# Antibody Fv variants against an acidic surface of a DUF4926 protein

An acidic surface is costly to cover, because each buried carboxylate gives up water and needs a hydrogen bond donor or a positive charge in return. On the target, a DUF4926 domain-containing protein from Pseudomonadota, the acids lie among aromatic and aliphatic side chains, so a binder faces polar and nonpolar chemistry side by side.

Target sequence: MALKFVVCVQKEGLGDFDGDDLTIGRLYEIVEEDAGHGMARVIDDSGEDFLYPTTCFEAVSVSEPTAHRLHEMLALAA

Starting Fv: VH: QVQLQESGPGLVKPSQTLSLTCSFSGFSSSLGMPGAGWIRQPSGKGLEWLAHISRSGSINYNPSLKSRLTISKDTSKNQVSLKITSVTAADTAVYFCARLSSAFLAFDSWGQGTLVTVSS VL: DIQMTQSTSSLSASVGDRVTITCRASQSINNFLNWYQQKPGKAVKLLIYWAEYLKSGVPSRFSGSGSGTDYTLTISSLQQEDFATYFCQQSFNSRITFGQGTKLEIK

The two are predicted to dock like this:
């Protein structure tokens, strides 16, 4: 139930995927940290959740009040 | 939620150019315009992919139709357009636009479609 | 180019049935396979992507499976609102091919 966030730090290793819905340096909310096959499920630039290699991201630790604020801010931006 | 609306001429004469426009709404301007594709469906038949354009502008066409197709986007108007040259009765169909997910090339939000009839 | 075959064009079933719809690719597509639902008068809806992953908001009675050339969509307990036409779609080589569709009808 804890809200978790990552920053996209690279888009290498996507293979045949086009990483157009991830932006390096941008904060993303994690829906599922381990979706299998080395993938995480994140709410990407489309505003929908999709799978991406976990190697695209670095975890971001924030306080619980900040996490809820980010969740609401990202939902409004999406 | 992203919403898509097709706009087209309804009726087109053979040999003319069919022009279609897809208008996007319900997305944040700070994220930019999403990728999109065009799919058509003749009456009582299946879905046929025509073209797609990614968020970054990468374009792919159905190779059987490529010589007749042009897809483009206008980010200032939040629109994606498709042109089909030299139309025949075989181009009569419902034309859909849909948002393209780049990760899996899935169409995760679709317009309602617009009917185009090619008739003399 | 890659052809997608849905061998059953029409399937009759009753509410509560377990239904399986199949899709075969002409070559291996490495799970780049998506499933869609189409109802008359409604926007087409993405159900499943990457063979097995349920799109957010899609009921858990829908599931996808398969690998290589053979893929299935399963509805574990059919509901009234599930009567529709179902399409598979591949995207393995940046080109897109749909199956011809399977219409699911009330028995």
């Amino acid at each position: 139930m804890a809200l978790k966030f990552v920053v996209c730090v690279q888009k290498e290793g996507l293979g045949d995927f086009d990483g157009d819905d991830l932006t390096i340096g941008r904060l993303y909310e994690i829906v599922e940290e381990d979706a299998g096959h080395g993938m995480a499920r994140v709410i990407d630039d489309s505003g929908e959740d999709f799978l991406y290699p976990t190697t695209c991201f670095e975890a971001v630790s924030v306080s619980e009040p900040t996490a809820h604020r980010l969740h609401e801010m990202l939902a409004l931006a999406a | 939620q992203v919403q898509l609306q097709e706009s087209g001429p309804g009726l087109v004469k053979p040999s003319q150019t069919l022009s279609l426009t897809c208008s996007f709404s319900g997305f944040s301007s700070s994220l930019g315009m999403p990728g999109a594709g065009w799919i058509r469906q003749p009456s009582g038949k299946g879905l046929e992919w025509l073209a797609h354009i990614s968020r970054s502008g990468s374009i792919n066409y159905n190779p059987s139709l490529k010589s007749r197709l042009t897809i483009s986007k206008d980010t200032s108007k939040n629109q994606v357009s498709l042109k089909i040259t030299s139309v025949t009765a075989a181009d009569t169909a419902v034309y859909f636009c849909a948002r393209l997910s780049s990760a899996f090339l899935a169409f995760d939000s679709w317009g309602q479609g617009t009917l185009v009839t090619v008739s003399s | 180019d890659i052809q997608m075959t849905q061998s059953t064009s029409s399937l009759s079933a009753s509410v509560g049935d377990r239904v399986t719809i199949t899709c075969r690719a002409s070559q291996s597509i490495n799970n780049f396979l998506n499933w869609y639902q189409q109802k008359p008068g409604k926007a087409v809806k993405l159900l499943i992507y990457w063979a097995e992953y349920l799109k957010s908001g899609v009921p858990s009675r829908f599931s996808g499976s398969g690998s290589g050339t053979d893929y299935t969509l399963t509805i574990s307990s059919l509901q009234q609102e599930d009567f529709a036409t179902y399409f598979c779609q591949q995207s393995f080589n940046s080109r897109i091919t749909f199956g011809q569709g399977t219409k699911l009808e009330i028995k």

All structures and effects described here are predicted, and none rests on a measurement. Binder residues carry H: for the heavy chain or L: for the light chain, and target residues have no prefix. Numbering is sequential along each chain rather than by an antibody scheme. Each variant is made from, and compared with, the best design so far, called the template.

## CDR-L2 and the heavy-chain loops

Once L:K55R and L:I96W are in the sequence, affinity is expected to be lower. In the template, L:Lys55 of CDR-L2 forms a salt bridge with Glu48 and lies against Phe50, while L:Ile96 of CDR-L3 has no stable contact. Arginine keeps the charge and tryptophan adds considerable bulk, but the variant cannot be placed reliably on the target, so the cause is unresolved.

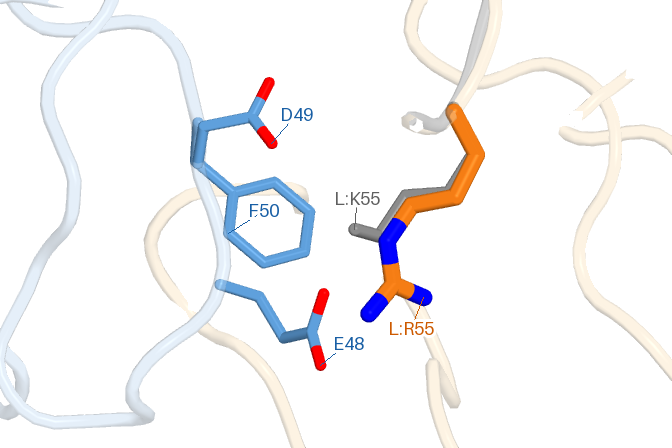
L:K55R laid onto the template's pose near Glu48, Asp49 and Phe50, with the old side chain gray, the new one orange and target residues blue. Here and below, any dashes link polar atoms that lie close in one sampled model; a bond that most other predictions lack is treated as absent in the text.

The pair H:R55Y and L:Y53N seems to hurt predicted binding. H:Arg55 in CDR-H2 pairs with Asp21 and hydrogen-bonds to Asp20 through its backbone. L:Tyr53 in CDR-L2 bonds to the Ala35 backbone and rests on Leu51. No dependable pose emerges, though losing either the charge or the ring could account for the result.

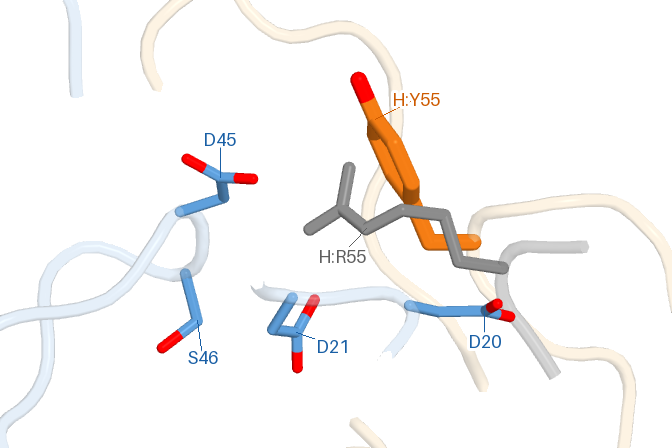
H:R55Y with target residues Asp20, Asp21, Asp45 and Ser46.

It seems from the modelling that the variant with H:L31S and H:A103P binds about as strongly as the template. In CDR-H1, serine trades leucine's packing against Arg26 and Asp45 for a hydrogen bond to the Asp45 backbone. In CDR-H3, proline keeps alanine's contact with Tyr52 and adds Phe17, Phe50 and a backbone bond to Asp18. Its neighbours gain contacts too, but packing on Asp20 and Leu51 is lost elsewhere, which may cancel the gains. Neither substitution is kept.

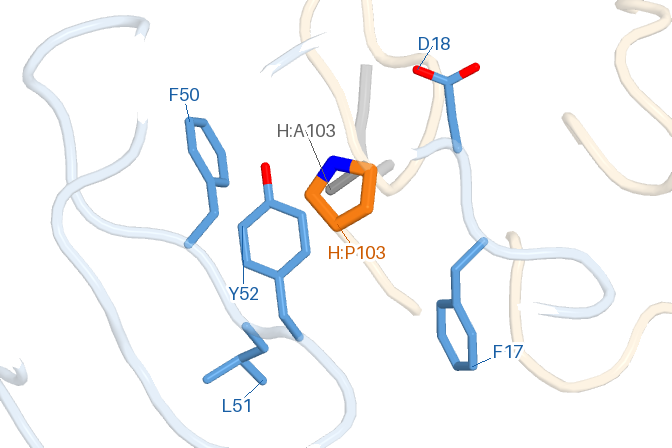
H:A103P with target residues Phe17, Asp18, Phe50 and Tyr52.

## The light-chain framework and CDR-H2

The L:Y49T and L:Y53L substitutions reduce predicted affinity for the target. L:Tyr49, a framework residue just before CDR-L2, covers Phe50 and Leu51 and hydrogen-bonds to Arg41. Threonine is much shorter, and leucine cannot reproduce the bond from L:Tyr53 to Ala35. The complex is too uncertain to inspect, but removing both rings probably leaves this strand poorly covered.

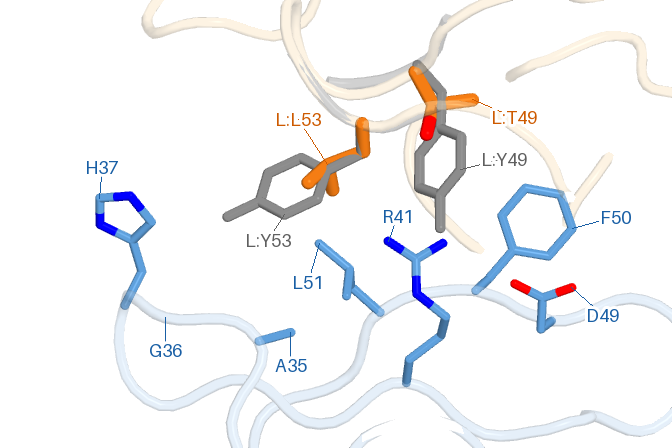
L:Y49T and L:Y53L laid onto the template's pose near Ala35, Arg41, Phe50 and Leu51.

The computed consequence of H:S54Y with L:Y49N is weakened binding. H:Ser54 in CDR-H2 donates a hydrogen bond to Asp20, and tyrosine would carry that hydroxyl much farther out. Asparagine offers Phe50 and Leu51 little of the nonpolar surface of L:Tyr49. With no trustworthy pose, either explanation remains possible.

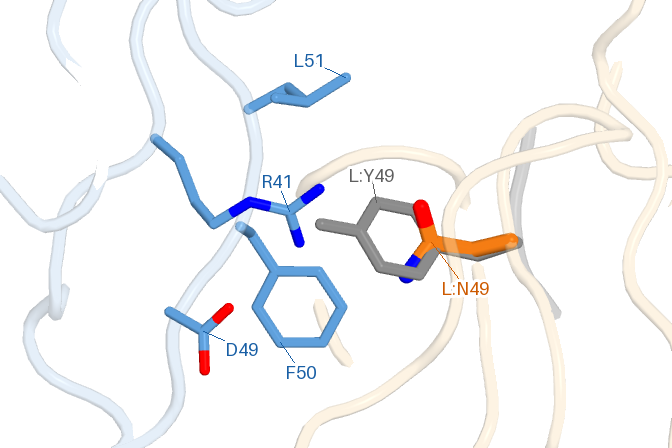
L:Y49N laid onto the template's pose near Arg41, Asp49, Phe50 and Leu51.

Once H:R55Y, L:Y49L and L:L54W are present, modelled affinity is lower. The charge facing Asp21 is removed, as are the ring and hydroxyl of L:Tyr49. In CDR-L2, L:Leu54 only grazes Arg41, and where a tryptophan would sit is unclear because the variant has no well-defined pose.

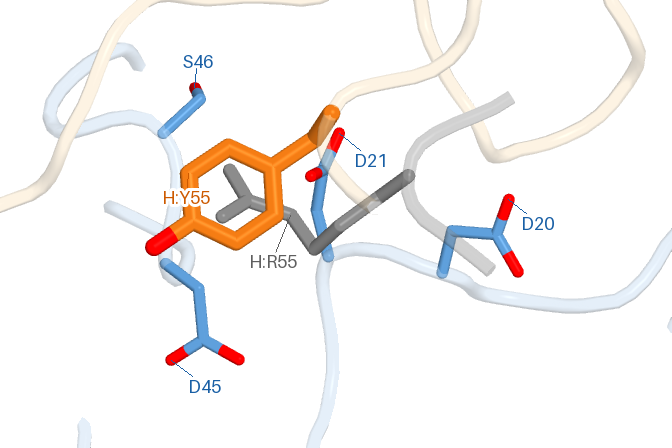
H:R55Y beside target residues Asp20, Asp21, Asp45 and Ser46.

## CDR-H3 and the surrounding contacts

Combining H:S101N with H:F104Y appears to hurt binding in the prediction. Within CDR-H3, H:Ser101 sits against Phe50, and H:Phe104 contacts Phe17 and Leu51. Both replacements bring extra polar bulk to nonpolar neighbours, which may be costly to bury, although there is no reliable structure to confirm this.

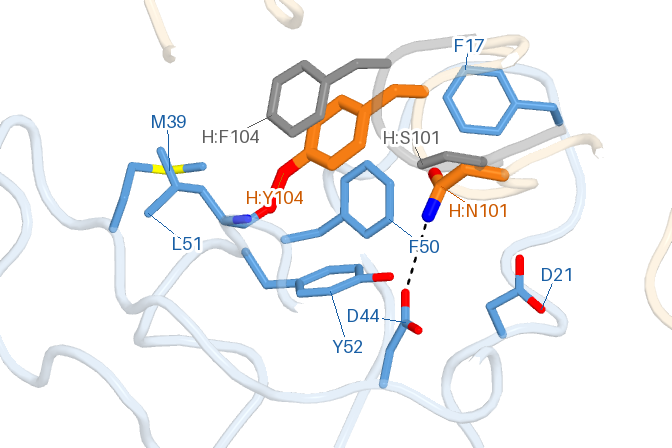
H:S101N and H:F104Y with target residues Phe17, Asp21, Phe50, Leu51 and Tyr52.

The variant with L:F32W and L:S56H seems, as modelled, to bind less strongly than the template. L:Phe32 in CDR-L1 has no consistent contact, whereas L:Ser56 in CDR-L2 hydrogen-bonds to Asp49. Histidine may not match serine's short reach, or the indole may crowd the interface. The pose is too doubtful to decide.

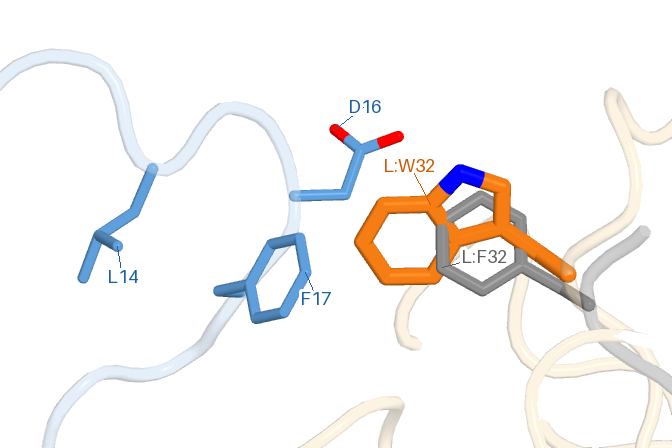
L:F32W with target residues Leu14, Asp16 and Phe17.

The H:S56N, L:Y49H and L:F92Y substitutions together reduce computed affinity. H:Ser56 in CDR-H2 holds Asp20 through both backbone and hydroxyl, an arrangement asparagine could disturb. Histidine is smaller and more polar than L:Tyr49, and L:Phe92 in CDR-L3 only brushes Asp16. The variant's own contacts cannot be established.

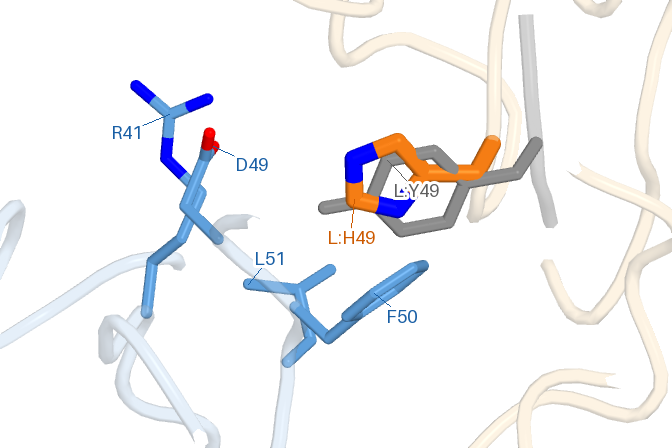
L:Y49H with target residues Arg41, Asp49, Phe50 and Leu51.

The predicted consequence of H:R99N, H:S101L and L:Y49A is weaker binding. H:Arg99 in CDR-H3 pairs with Glu48 and bonds to the Ser46 backbone, and asparagine has neither its charge nor its length. Next to Phe50, leucine adds bulk while alanine removes a ring, and no clear pose results. Every replacement of L:Tyr49 has fared worse, though always alongside other substitutions.

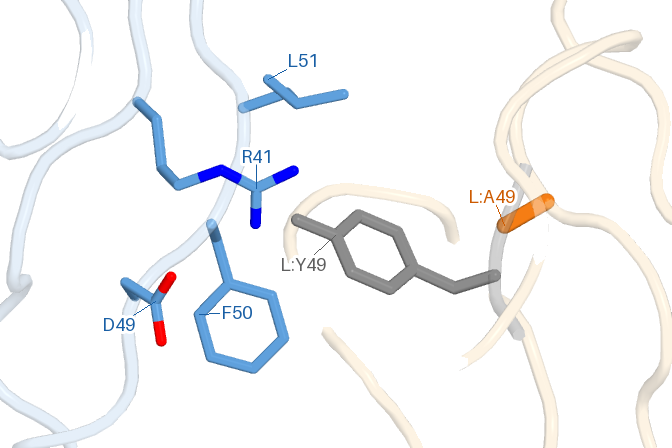
L:Y49A with target residues Arg41, Asp49, Phe50 and Leu51.

## CDR-H2, the base of CDR-H3 and CDR-L3

Once H:S54R, H:R99K and L:F92Y are in the sequence, affinity is expected to be higher. H:Arg54 exchanges serine's hydrogen bond to Asp20 for a salt bridge with Asp18 and lies along both aspartates. H:Lys99 only just reaches Ser46 and Glu48, which arginine bonded to, while L:Tyr92 settles against Asp16. Elsewhere, H:Ser28 gains contact with Ala78, and H:Arg55 with Asp45. Extra positive charge at the acidic loop is a plausible benefit, but the effects are not separated. This variant becomes the template.

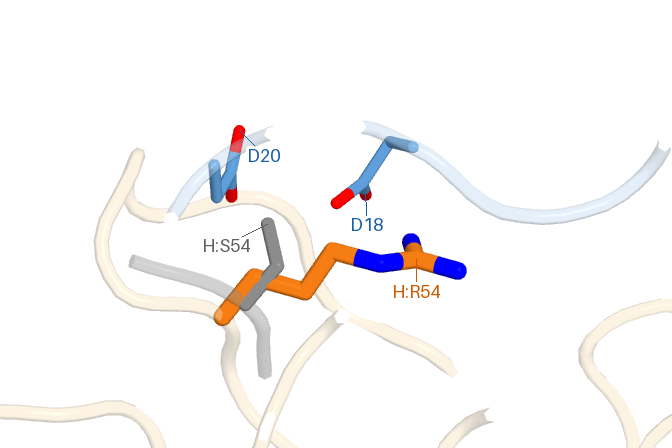
H:S54R with target residues Asp18 and Asp20.

The pair H:K99R and L:I96W seems to hurt predicted binding severely. H:Lys99 has only marginal contact with Ser46 and Glu48, and L:Ile96 has no steady partner, so lost contacts do not explain the drop. Enlarging both side chains may crowd the site, but no credible pose is available to check.

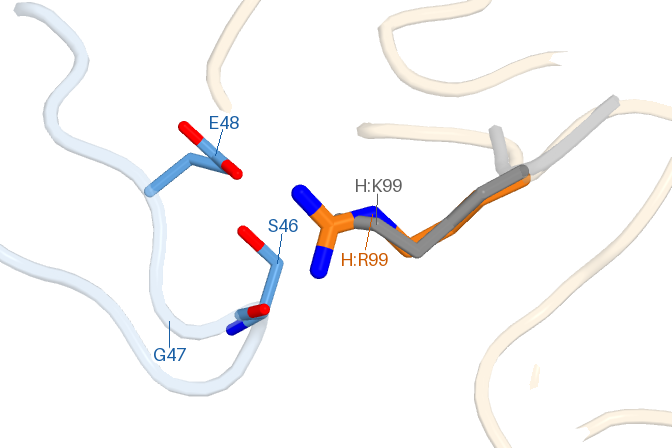
H:K99R laid onto the template's pose near Ser46, Gly47 and Glu48.

It seems from the prediction that the variant with H:R54S and H:K99R binds less strongly than the template. These substitutions restore the starting heavy chain and remove the side chain that pairs with Asp18, leaving the pose uncertain. L:Tyr92 is still present, so by itself it apparently cannot sustain the earlier gain.

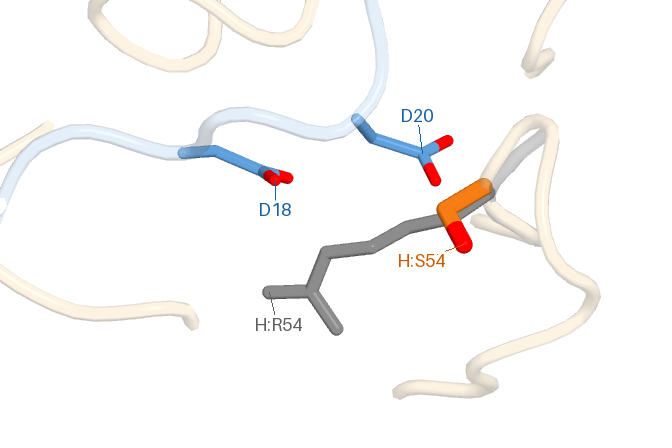
H:R54S with target residues Asp18 and Asp20.

The H:K99R and L:S94N substitutions are together roughly neutral for computed affinity. H:Arg99 recovers its bond to the Ser46 backbone, though not the salt bridge with Glu48, and H:Ser102 gains contacts with Asp21 and Tyr52. Neither serine nor asparagine at L:94 in CDR-L3 engages the target steadily. Since arginine is tolerated here, the two preceding losses probably involve its companion substitutions. The template is unchanged.

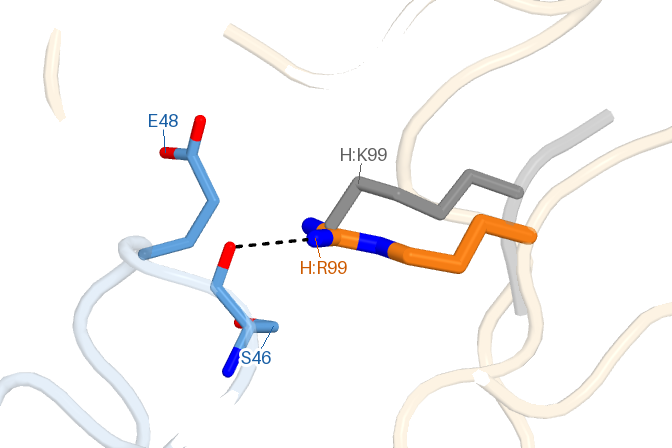
H:K99R with target residues Ser46 and Glu48.

## CDR-L2, CDR-H2 and their neighbouring loops

The modelled consequence of L:K55R with L:S94N is strengthened binding. L:Arg55 keeps lysine's salt bridge to Glu48, and L:Asn94 still has no regular partner. H:Ser102 gains a hydrogen bond to Asp18, while L:Tyr92 loses its packing on Asp16. A guanidinium may suit the carboxylate better, but these contacts do not clearly explain the gain. Both substitutions enter the template.

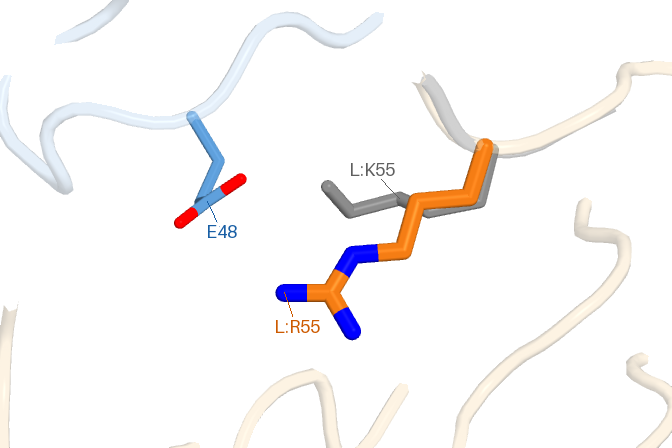
L:K55R with target residue Glu48.

Once H:R55Y, H:F104V and L:Y53I are introduced, predicted affinity is far lower. In this template H:Arg55 bonds to the Asp45 backbone as well as pairing with Asp21, roles that tyrosine is unlikely to fill. Valine shortens the side chain that reaches Phe17 and Leu51, and isoleucine lacks the hydroxyl that bonds to Ala35. The variant has no convincing pose, perhaps because several patches are disturbed at once.

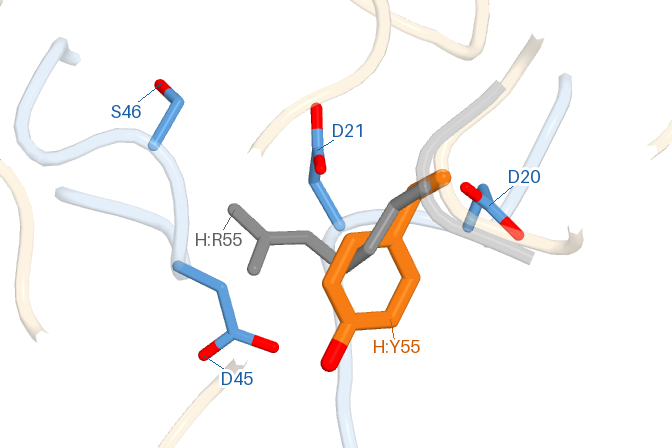
H:R55Y laid onto the template's pose near Asp20, Asp21, Asp45 and Ser46.

The set H:L31I, H:R55K and L:R55K appears to hurt modelled binding. H:Ile31 keeps leucine's contact with Asp45 but loses Arg26. H:Lys55 merely rests against Asp20, without arginine's bonds to Asp20, Asp21 and Asp45. L:Lys55 still pairs with Glu48 and also touches Phe50. Net charge is the same, which suggests that shape and hydrogen bond geometry matter too. The template stays as it is.

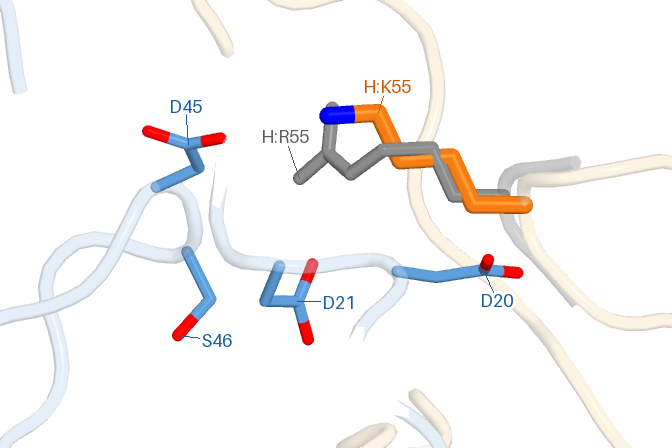
H:R55K with target residues Asp20, Asp21, Asp45 and Ser46.

It seems from the modelling that the variant with H:R54S and L:I96W binds far more strongly than the template. The pose shifts, and H:Ser54 lies against Phe17 where arginine had paired with Asp18. L:Trp96 also meets Phe17, giving a contact that isoleucine lacked, and H:His52 joins them. H:Ser56 switches from Asp20 to Asp18, the H:Gly35 backbone takes up Asp20, and H:Arg55 releases the Asp45 backbone. Both substitutions are kept.

The likely benefit is a pocket around Phe17, with tryptophan providing a wall and serine leaving room. Each substitution also occurs in poorer variants, all of which have H:Arg99. The pocket may therefore depend on H:Lys99, although no variant tests that alone.

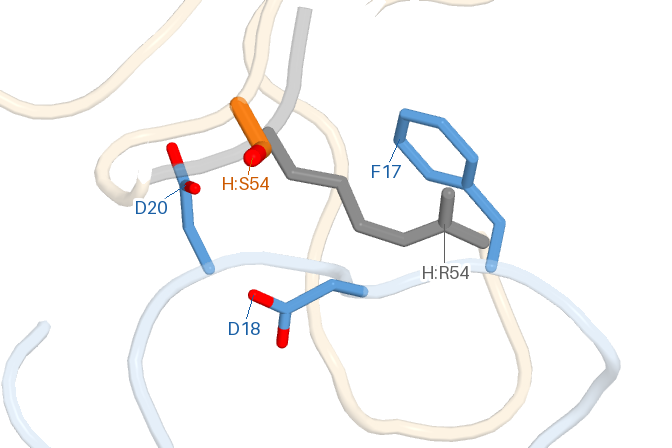
H:R54S near Phe17, Asp18 and Asp20, with the old binder laid onto the new pose.

## The whole interface

This last variant is the best overall and is predicted to bind far better than the starting Fv. It differs from the start by H:R99K, L:K55R, L:F92Y, L:S94N and L:I96W, and its interface is modelled with confidence.

Final Fv: VH: QVQLQESGPGLVKPSQTLSLTCSFSGFSSSLGMPGAGWIRQPSGKGLEWLAHISRSGSINYNPSLKSRLTISKDTSKNQVSLKITSVTAADTAVYFCAKLSSAFLAFDSWGQGTLVTVSS VL: DIQMTQSTSSLSASVGDRVTITCRASQSINNFLNWYQQKPGKAVKLLIYWAEYLRSGVPSRFSGSGSGTDYTLTISSLQQEDFATYFCQQSYNNRWTFGQGTKLEIK

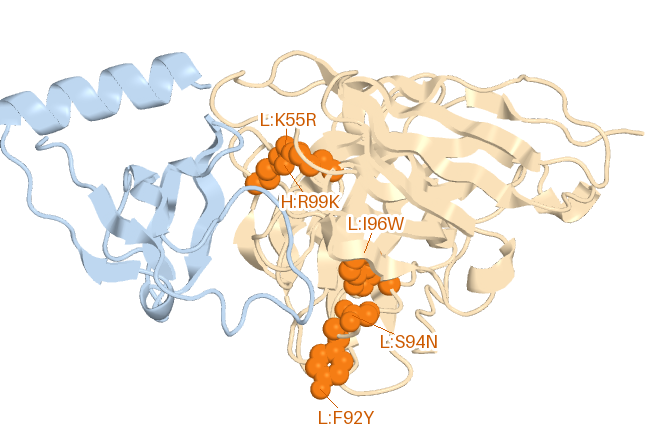
The final complex, with the target pale blue, the binder pale orange and side chains that differ from the start as orange spheres.

The predictions favor enclosing Phe17 with a large aromatic at L:96 and a small residue at H:54, supported by H:His52, H:Ser58, H:Asn60, H:Leu100 and H:Leu105. The nearby acids take cations and short hydrogen bond donors. H:Arg55 and H:Lys99 pair with Asp21, perhaps offsetting the like charge of nearby H:Asp108. H:Ser56 bonds to Asp18, while H:Ser102 and L:Asn94 hold the loop's backbone.

Along the target's strands, the favored design places L:Tyr49 over Phe50 and Leu51, L:Tyr53 over Met39 and Leu51, and H:Phe104 against Met39, Pro53 and the loop residue Leu14. At the acidic edge, L:Arg55 pairs with Glu48 and L:Ser56 bonds to Asp49.

The predictions argue against replacing those aromatic residues, exchanging H:Arg55 for tyrosine or even lysine, and combining L:Trp96 with H:Arg99. All of these preferences come from grouped substitutions, so they apply most safely to the combinations in which they appear.